# Reading a Predicted Interface, One Mutation at a Time

The target is phosphoribosyl-ATP pyrophosphatase from Alphaproteobacteria, possibly one domain of it.

Target sequence: MDTLSQLSQLIRARKNADPKQSYTAQLLQGSRGRATRKFGEEAVELVIASMEGSKEDIAEEAADVIYHLMVLMAHHDMSWESVCEVLEKRQHLSGLEEKAAREIKK

Starting binder, a minibinder: SAALARKLFRELRILTRKVRAFMDEHEDGSLSDENQARVEQVKADVTAAVLYAAATVDGSTDAEIQQMIDYVNELRGKLEALEQ

In silico complex, binder last:
């Protein structure tokens, strides 16, 4: 909780930072397509790490996925809290109820 | 076999990283429209191969896994042709 919230805040704080000195600023000030592509690349790396990597490799790639997901959210001016609210709602439903709720779409 | 499956994913890891590095190197628009399209196709094919291999490898014979490795080598050749 605190680590992810802190990371989200740090990422959002870099939106106006110098892109020559901040990779996060480069992504946030660049095209949505580039930010989205970088996320997809890390997701593929995590798939590969899951199939053949060490536990350390998996944790590192998962962290990269989370970072780029947060960058993508910030690029859309969306808070990390909005994702957490969806997840919290799902935790209060049974497996069948959760599946049905998603298919009905609220 | 487990050894052959590990080889497949190691080769996919290497190729995925080569494609990423190549695209990062050419983000400044240095590629022609034709070569940009070719690199995007290689990237799409590598991504599909990763997802297919991950979904199927546990139920695959060694011959089938070797075919996947051969396909990875084919895709690497396409990327290397663009590097020249």
């Amino acid at each position: 909780m605190d680590t992810l919230s802190q990371l989200s805040q740090l990422i959002r704080a870099r939106k106006n930072a110098d892109p020559k000195q901040s990779y996060t600023a480069q992504l946030l000030q660049g095209s949505r397509g580039r930010a989205t592509r970088k996320f997809g690349e890390e997701a593929v790396e995590l798939v590969i790490a899951s199939m053949e990597g060490s536990k350390e490799d998996i944790a590192e790639e998962a962290a990269d996925v989370i970072y780029h997901l947060m960058v993508l959210m910030a690029h859309h001016d969306m808070s990390w809290e909005s994702v957490c609210e969806v997840l919290e709602k799902r935790q209060h439903l049974s497996g069948l109820e959760e599946k049905a709720a998603r298919e009905i779409k609220k | 076999s487990a050894a052959l499956a590990r080889k497949l994913f190691r080769e996919l890891r290497i190729l995925t990283r080569k494609v990423r590095a190549f695209m990062d190197e050419h983000e400044d628009g240095s590629l022609s429209d034709e070569n940009q399209a070719r690199v995007e196709q290689v990237k799409a094919d590598v991504t599909a191969a990763v997802l297919y291999a991950a979904a199927t490898v546990d139920g695959s014979t060694d011959a089938e896994i070797q075919q996947m490795i051969d396909y990875v080598n084919e895709l690497r050749g396409k990327l290397e042709a663009l590097e020249q």

Every structure and every outcome below is computed, not measured, and any of them could be wrong.

## F9→D

What happens when an aromatic side chain in the binder's first helix becomes a small acid? In the starting design, which is the first working design, F9 packs against the target's M51 and E52.

The candidate underperforms in silico by a wide margin, and the starting design stays. The model reaches no bound arrangement it trusts, so there are no new contacts to read. A likely reason is that aspartate gives up the greasy surface M51 can use and brings a negative charge toward E52.

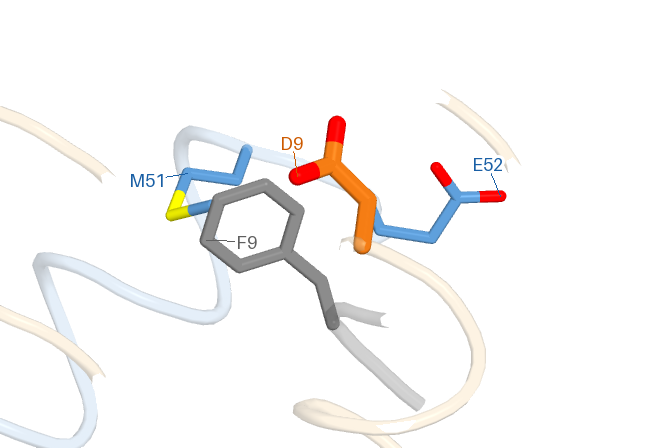
F9→D with the target's M51 and E52; the old side chain is gray, the new one orange and the target's residues blue. In every panel, a dashed line is a polar contact in that particular model; a bond that most other predictions lack is treated as absent in the text.

## L12→V and R13→N

Can two neighbors in helix 1 both shrink? L12 only grazes the target's I48. R13 does more, lying against I48 and forming salt bridges with E52 and D57.

This pair is predicted to bind far worse, and the working design is unchanged. Again the model offers no trustworthy pose. Asparagine carries no charge to pair with the target's acids, which may explain part of the drop, but the two mutations came together and can't be separated here.

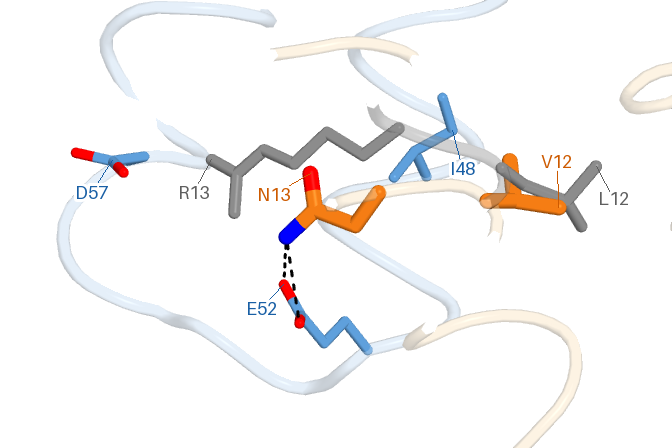
L12→V and R13→N with the target's I48, E52 and D57.

## K43→H

How does histidine compare with a lysine that faces both an acid and a base? K43, in the binder's second helix, packs on the target's R37 and E41. It forms a salt bridge with E41 but also sits near the like charge of R37.

The candidate outperforms the starting design in silico by a wide margin and becomes the working design. H43 still packs on E41, though the salt bridge and the packing on R37 are gone. Relief from repulsion is a plausible reason, since histidine is mostly uncharged at neutral pH and should sit more easily near R37.

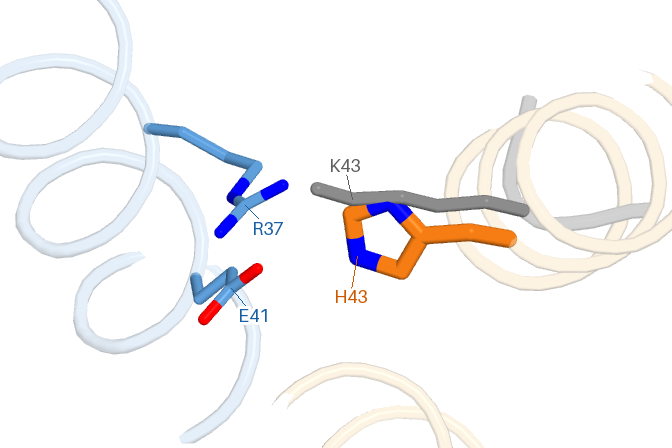
K43→H with the target's R37 and E41.

## R6→K and R10→Q

How much do two arginines at the edge of the contact matter? R6 and R10, both in helix 1, each make only slight contact with the target's E52.

The candidate is predicted to bind about as well as the working design, which is kept. K6 and Q10 touch E52 just as lightly as the arginines did. With so little contact before or after, a small effect is unsurprising.

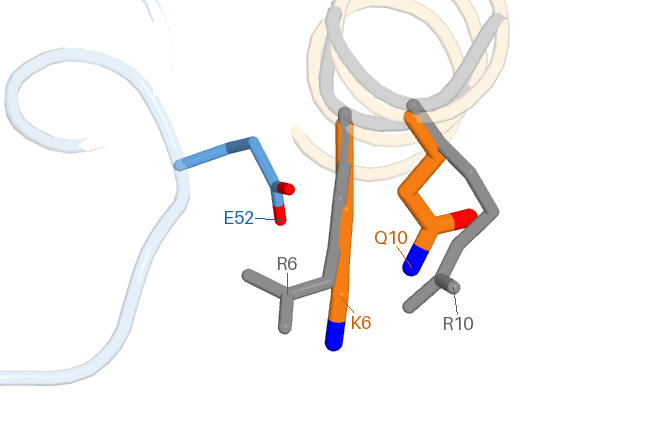
R6→K and R10→Q with the target's E52.

## R13→E

What if the charge at position 13 is reversed? In the working design, R13 packs on the target's I48 and forms a salt bridge with E52.

The mutation is predicted to destabilize the complex, so it is not carried forward. E13 still packs on I48, and the binder's R17 now packs on the target's E45, but the salt bridge to E52 is lost. The probable cause is charge: a glutamate here faces an acidic patch that an arginine can pair with.

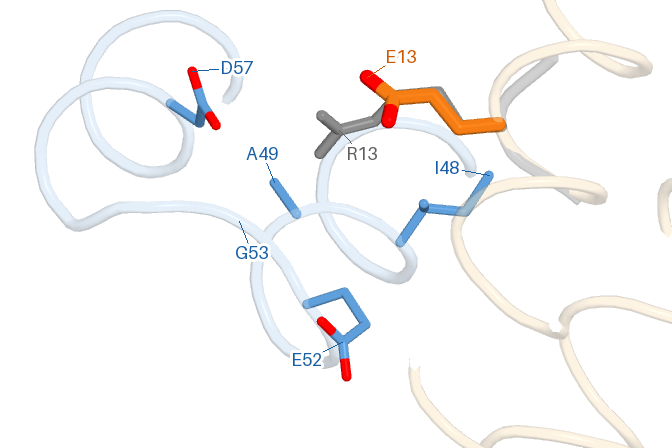
R13→E with the target's I48, A49, E52, G53 and D57.

## R13→H

Would histidine, helpful at position 43, also serve at 13? The arginine it replaces is the same one, packed on the target's I48 and paired with E52.

This candidate underperforms in silico, and the working design stands. H13 keeps the packing on I48 but makes no salt bridge. Histidine is shorter than arginine and mostly neutral, so it is probably a poorer partner for E52.

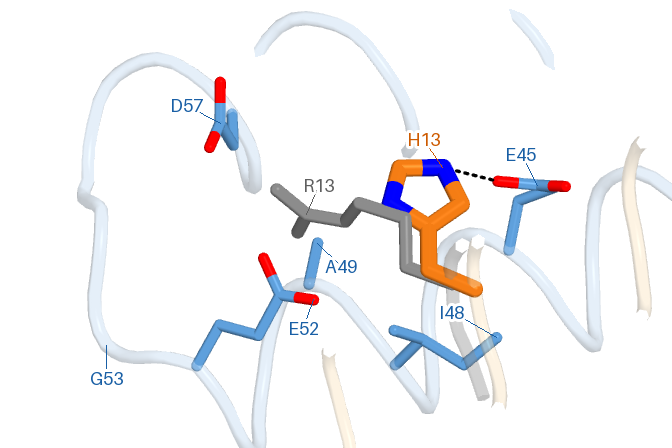
R13→H with the target's E45, I48, A49, E52, G53 and D57.

## R20→M and E80→R

Can a long greasy side chain stand in for a long charged one? R20, in helix 1, packs on the target's E41 and forms salt bridges with E41, E42 and E45, despite having K38 nearby. E80, in the third helix, has no steady contact with the target.

The pair is predicted to bind far worse and is dropped. M20 packs on E41 and E45 but can't form salt bridges, while R80 still makes no steady contact. The contacts point to the lost charge at position 20, although no candidate tests it alone.

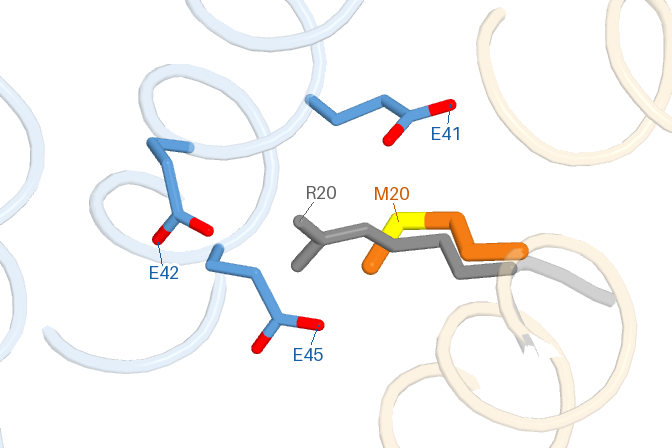
R20→M with the target's E41, E42 and E45.

## R6→E and L51→A

Does the edge of the interface tolerate a reversed charge, here joined by a trimmed side chain in helix 2? R6 lightly touches the target's E52, and L51 lightly touches V47.

The candidate is predicted to destabilize the complex severely, and the working design remains. Both slight contacts disappear. Their loss looks too small to explain so large a drop, and nothing here shows which mutation is responsible.

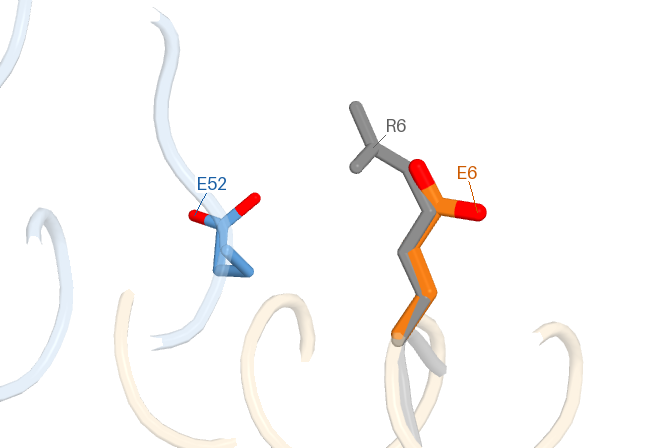
R6→E with the target's E52.

## T16→F and L79→S

Is there room for an aromatic ring in the middle of helix 1? T16 packs on the target's I48. L79, in helix 3, has no steady contact with the target.

The pair outperforms the working design in silico and replaces it. F16 packs on the target's E41, V44 and E45 instead of I48, while S79 makes no steady contact. Nearby, the binder's R17 now packs on E45, M23 packs on R37, and H43 forms a hydrogen bond with E41. The ring's larger nonpolar surface probably helps, but any share due to L79→S is unresolved.

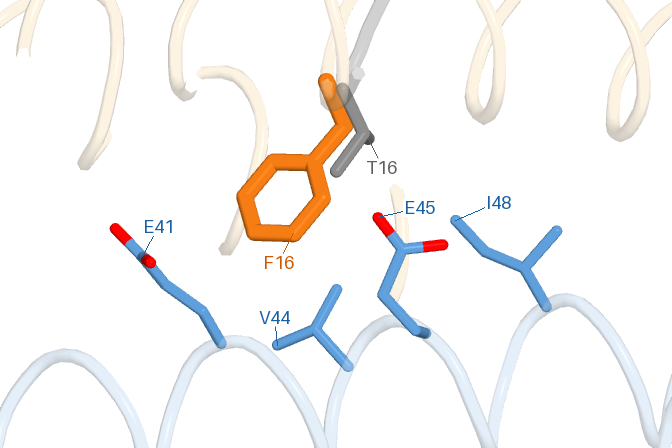
T16→F with the target's E41, V44, E45 and I48.

## K18→R and T47→V

Does a greasier residue in helix 2 add anything? T47 brushes the target's V44, while K18, in helix 1, has no steady contact with the target.

The outcome is about level with the working design, which is retained. V47 now packs on V44, R18 still makes no steady contact, and the binder's H43 no longer packs on the target's R37. The gain at V44 may be offset by that loss, though this is only a guess.

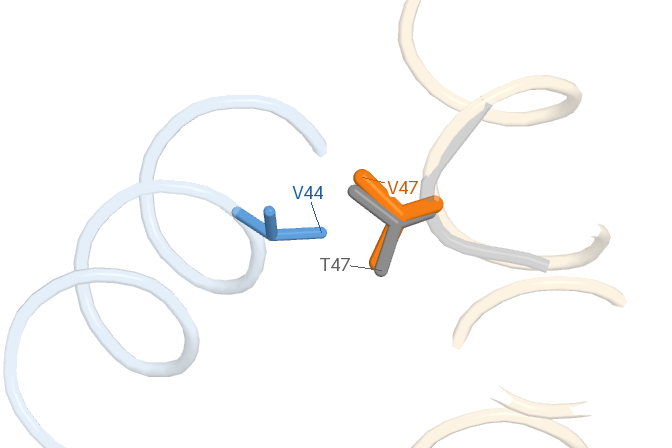
T47→V with the target's V44.

## F16→T

What does position 16 contribute once S79 is in place? This mutation restores the threonine alone, removing a phenylalanine that packs on the target's E41, V44 and E45.

The candidate is predicted to bind worse, and F16 stays. T16 returns to I48. The binder's R17, E27 and H43 also lose their packing on the target's E45, R34 and R37, respectively. Because S79 is unchanged, this test ties a benefit to the phenylalanine itself, probably through its greater nonpolar surface.

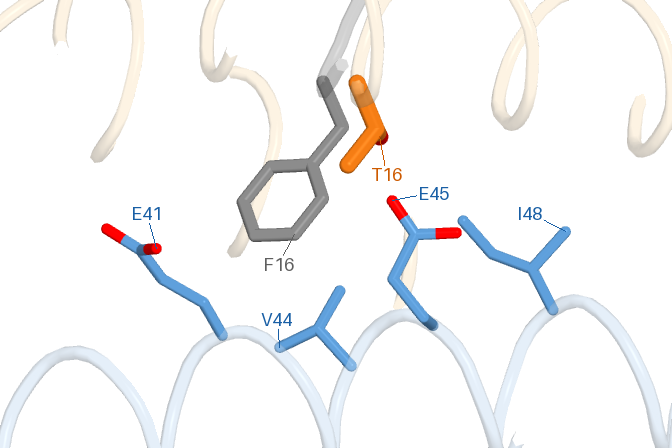
F16→T with the target's E41, V44, E45 and I48.

## N35→D

Does an added negative charge matter away from the contact surface? N35 sits in helix 2 and has no steady contact with the target.

The candidate performs about the same in silico, so the working design is kept. D35 makes no steady contact either, which fits the lack of a clear effect.

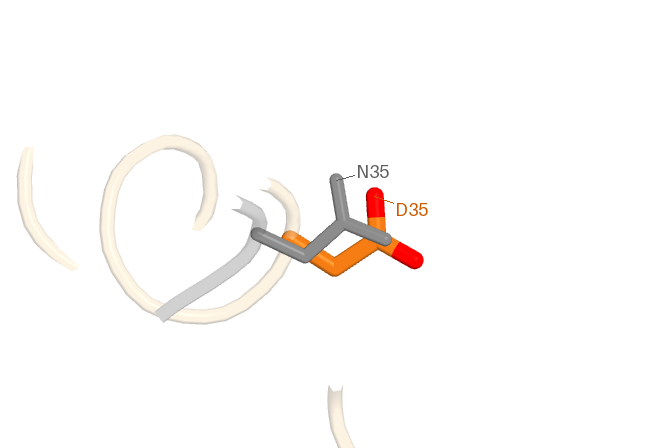
N35→D, with no target residue close enough to be drawn.

## F16→T and H43→K

What if positions 16 and 43 both return to their starting residues? F16 packs on the target's E41, V44 and E45. H43 packs on R37 and E41 and hydrogen-bonds with E41.

This double mutation is predicted to bind far worse and is not adopted. T16 goes back to I48, and K43 regains its salt bridge with E41 but again sits near the like charge of R37. The binder's D24 also comes close to E41, another like charge. Losing the ring and restoring the repulsion may both contribute.

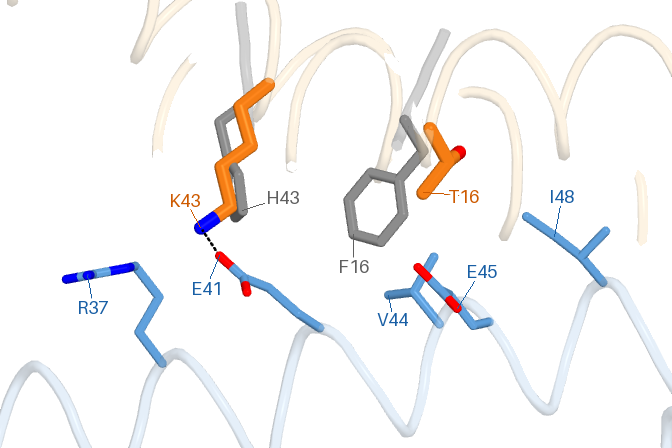
F16→T and H43→K with the target's R37, E41, V44, E45 and I48.

## R17→Y

Can an aromatic residue replace the arginine beside F16? R17 packs on the target's E45 and forms salt bridges with E45 and E61.

The mutation underperforms in silico, leaving the working design in place. Y17 merely grazes E45, and both salt bridges vanish. The likeliest reading is that tyrosine, being neutral, is a poor substitute for a positive charge facing two acids.

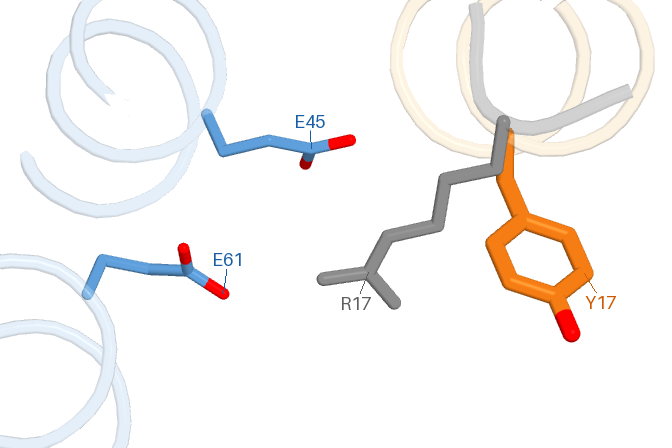
R17→Y with the target's E45 and E61.

## F16→L and M23→R

Will a smaller greasy residue do at 16, alongside a new charge at 23? F16 packs on the target's E41, V44 and E45, and M23, also in helix 1, packs on R37.

The pair is predicted to bind worse and goes no further. L16 touches V44, E45 and I48 only lightly. R23 forms a salt bridge with E41 but lies near the like charges of R37 and K38. Less packing and more repulsion are both plausible causes, and the pair doesn't separate them.

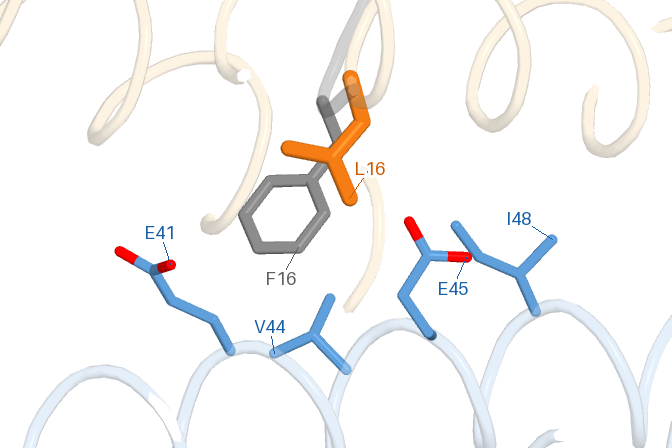
F16→L with the target's E41, V44, E45 and I48.

## E64→Q

Does removing a charge from helix 3 change anything? E64 has no steady contact with the target.

The predicted result is essentially unchanged, and the working design carries on. Q64 makes no steady contact either, consistent with a position that plays little direct part in binding.

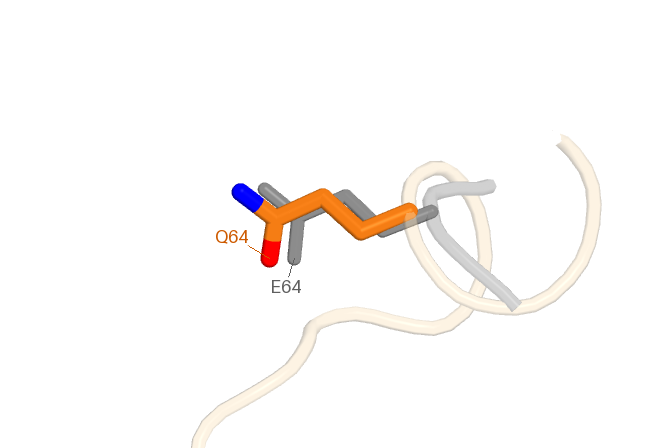
E64→Q, with no target residue close enough to be drawn.

## R13→W and R17→Y

Can two aromatic residues make up for two arginines? R13 packs on the target's I48 and pairs with E52, while R17 packs on E45 and pairs with E45 and E61.

The candidate is predicted to destabilize the complex, and both arginines stay. W13 gains a broad set of contacts, packing on I48, A49, G53 and D57 and hydrogen-bonding with E45. Y17 barely reaches E45. The extra packing apparently doesn't repay the lost salt bridges.

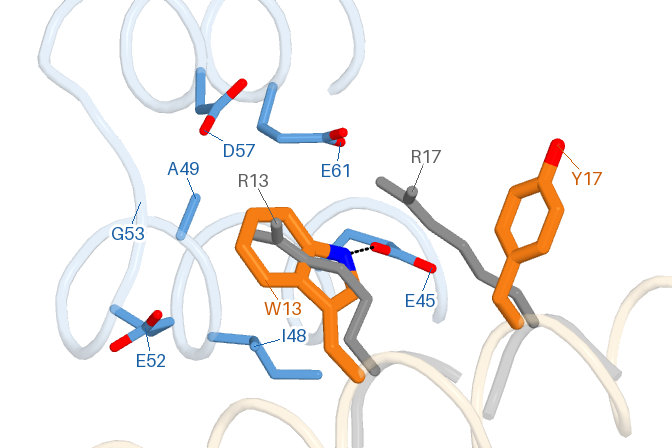
R13→W and R17→Y with the target's E45, I48, A49, E52, G53, D57 and E61.

## R20→E and D24→E

What if position 20 turns acidic while the acid at 24 grows longer? R20 packs on the target's E41 and forms salt bridges with E41, E42 and E45. D24, one turn along helix 1, forms one with K38.

The pair underperforms in silico by a wide margin and is rejected. E24 keeps K38 and adds a salt bridge with R34, but E20 now sits among three like charges, and M23 no longer packs on R37. Repulsion at position 20 is the likeliest cause, though the mutations weren't tested separately.

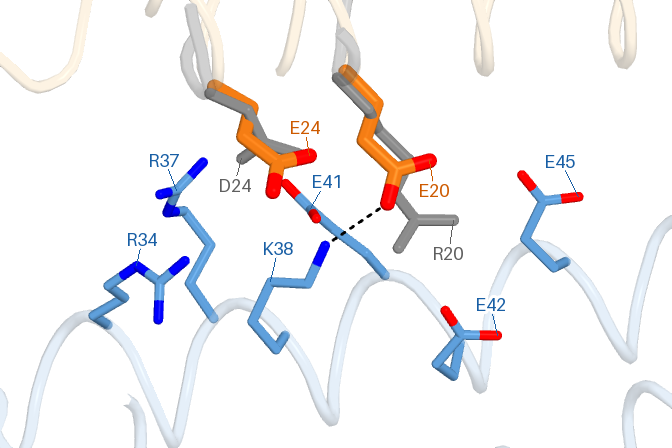
R20→E and D24→E with the target's R34, R37, K38, E41, E42 and E45.

## The best design

The best design overall carries K43→H, T16→F and L79→S, and is predicted to bind far better than the starting one.

Final binder: SAALARKLFRELRILFRKVRAFMDEHEDGSLSDENQARVEQVHADVTAAVLYAAATVDGSTDAEIQQMIDYVNELRGKSEALEQ

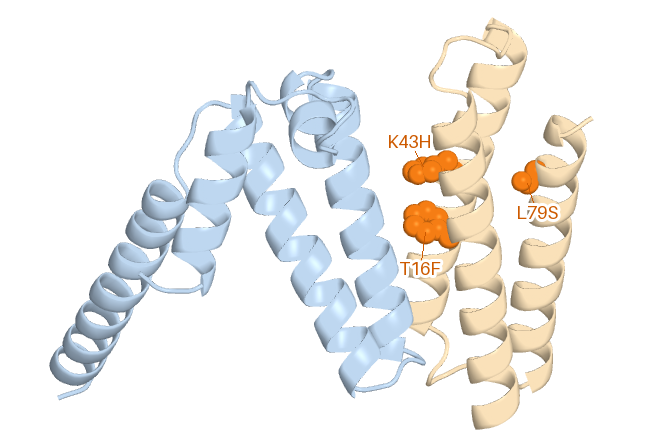
The whole final complex, with the target pale blue, the binder pale orange and the side chains that differ from the start shown as orange spheres.

## What this target wants from a binder

The predictions favor a first helix that combines positive charge with greasy packing. The binder's arginines at 13, 17 and 20 face the target's acids, from E41 to E61. Every replacement tried at these positions fares worse, whether acidic, neutral or aromatic, though position 20 was only changed alongside another residue.

Between those charges, the predictions favor large nonpolar side chains. Phenylalanine at 16 does better than threonine; leucine looks weaker, but was tried only together with M23→R. Phenylalanine at 9 suits the target's M51, and aspartate there fares badly. V50 and A54, in the binder's helix 2, also pack on the target, but neither was tested.

Around the target's R34, R37 and K38 the preference flips. The binder's D24 and E27 supply matching negative charge, and histidine at 43 is favored over lysine, probably because it eases the crowding of positive charge near R37.

What to avoid, then, is acid against the target's acidic stretch, probably extra positive charge beside R37, and giving up the salt bridges at 13 or 17 for aromatic packing. Changes at positions without steady contact, such as 35 and 64, make little predicted difference.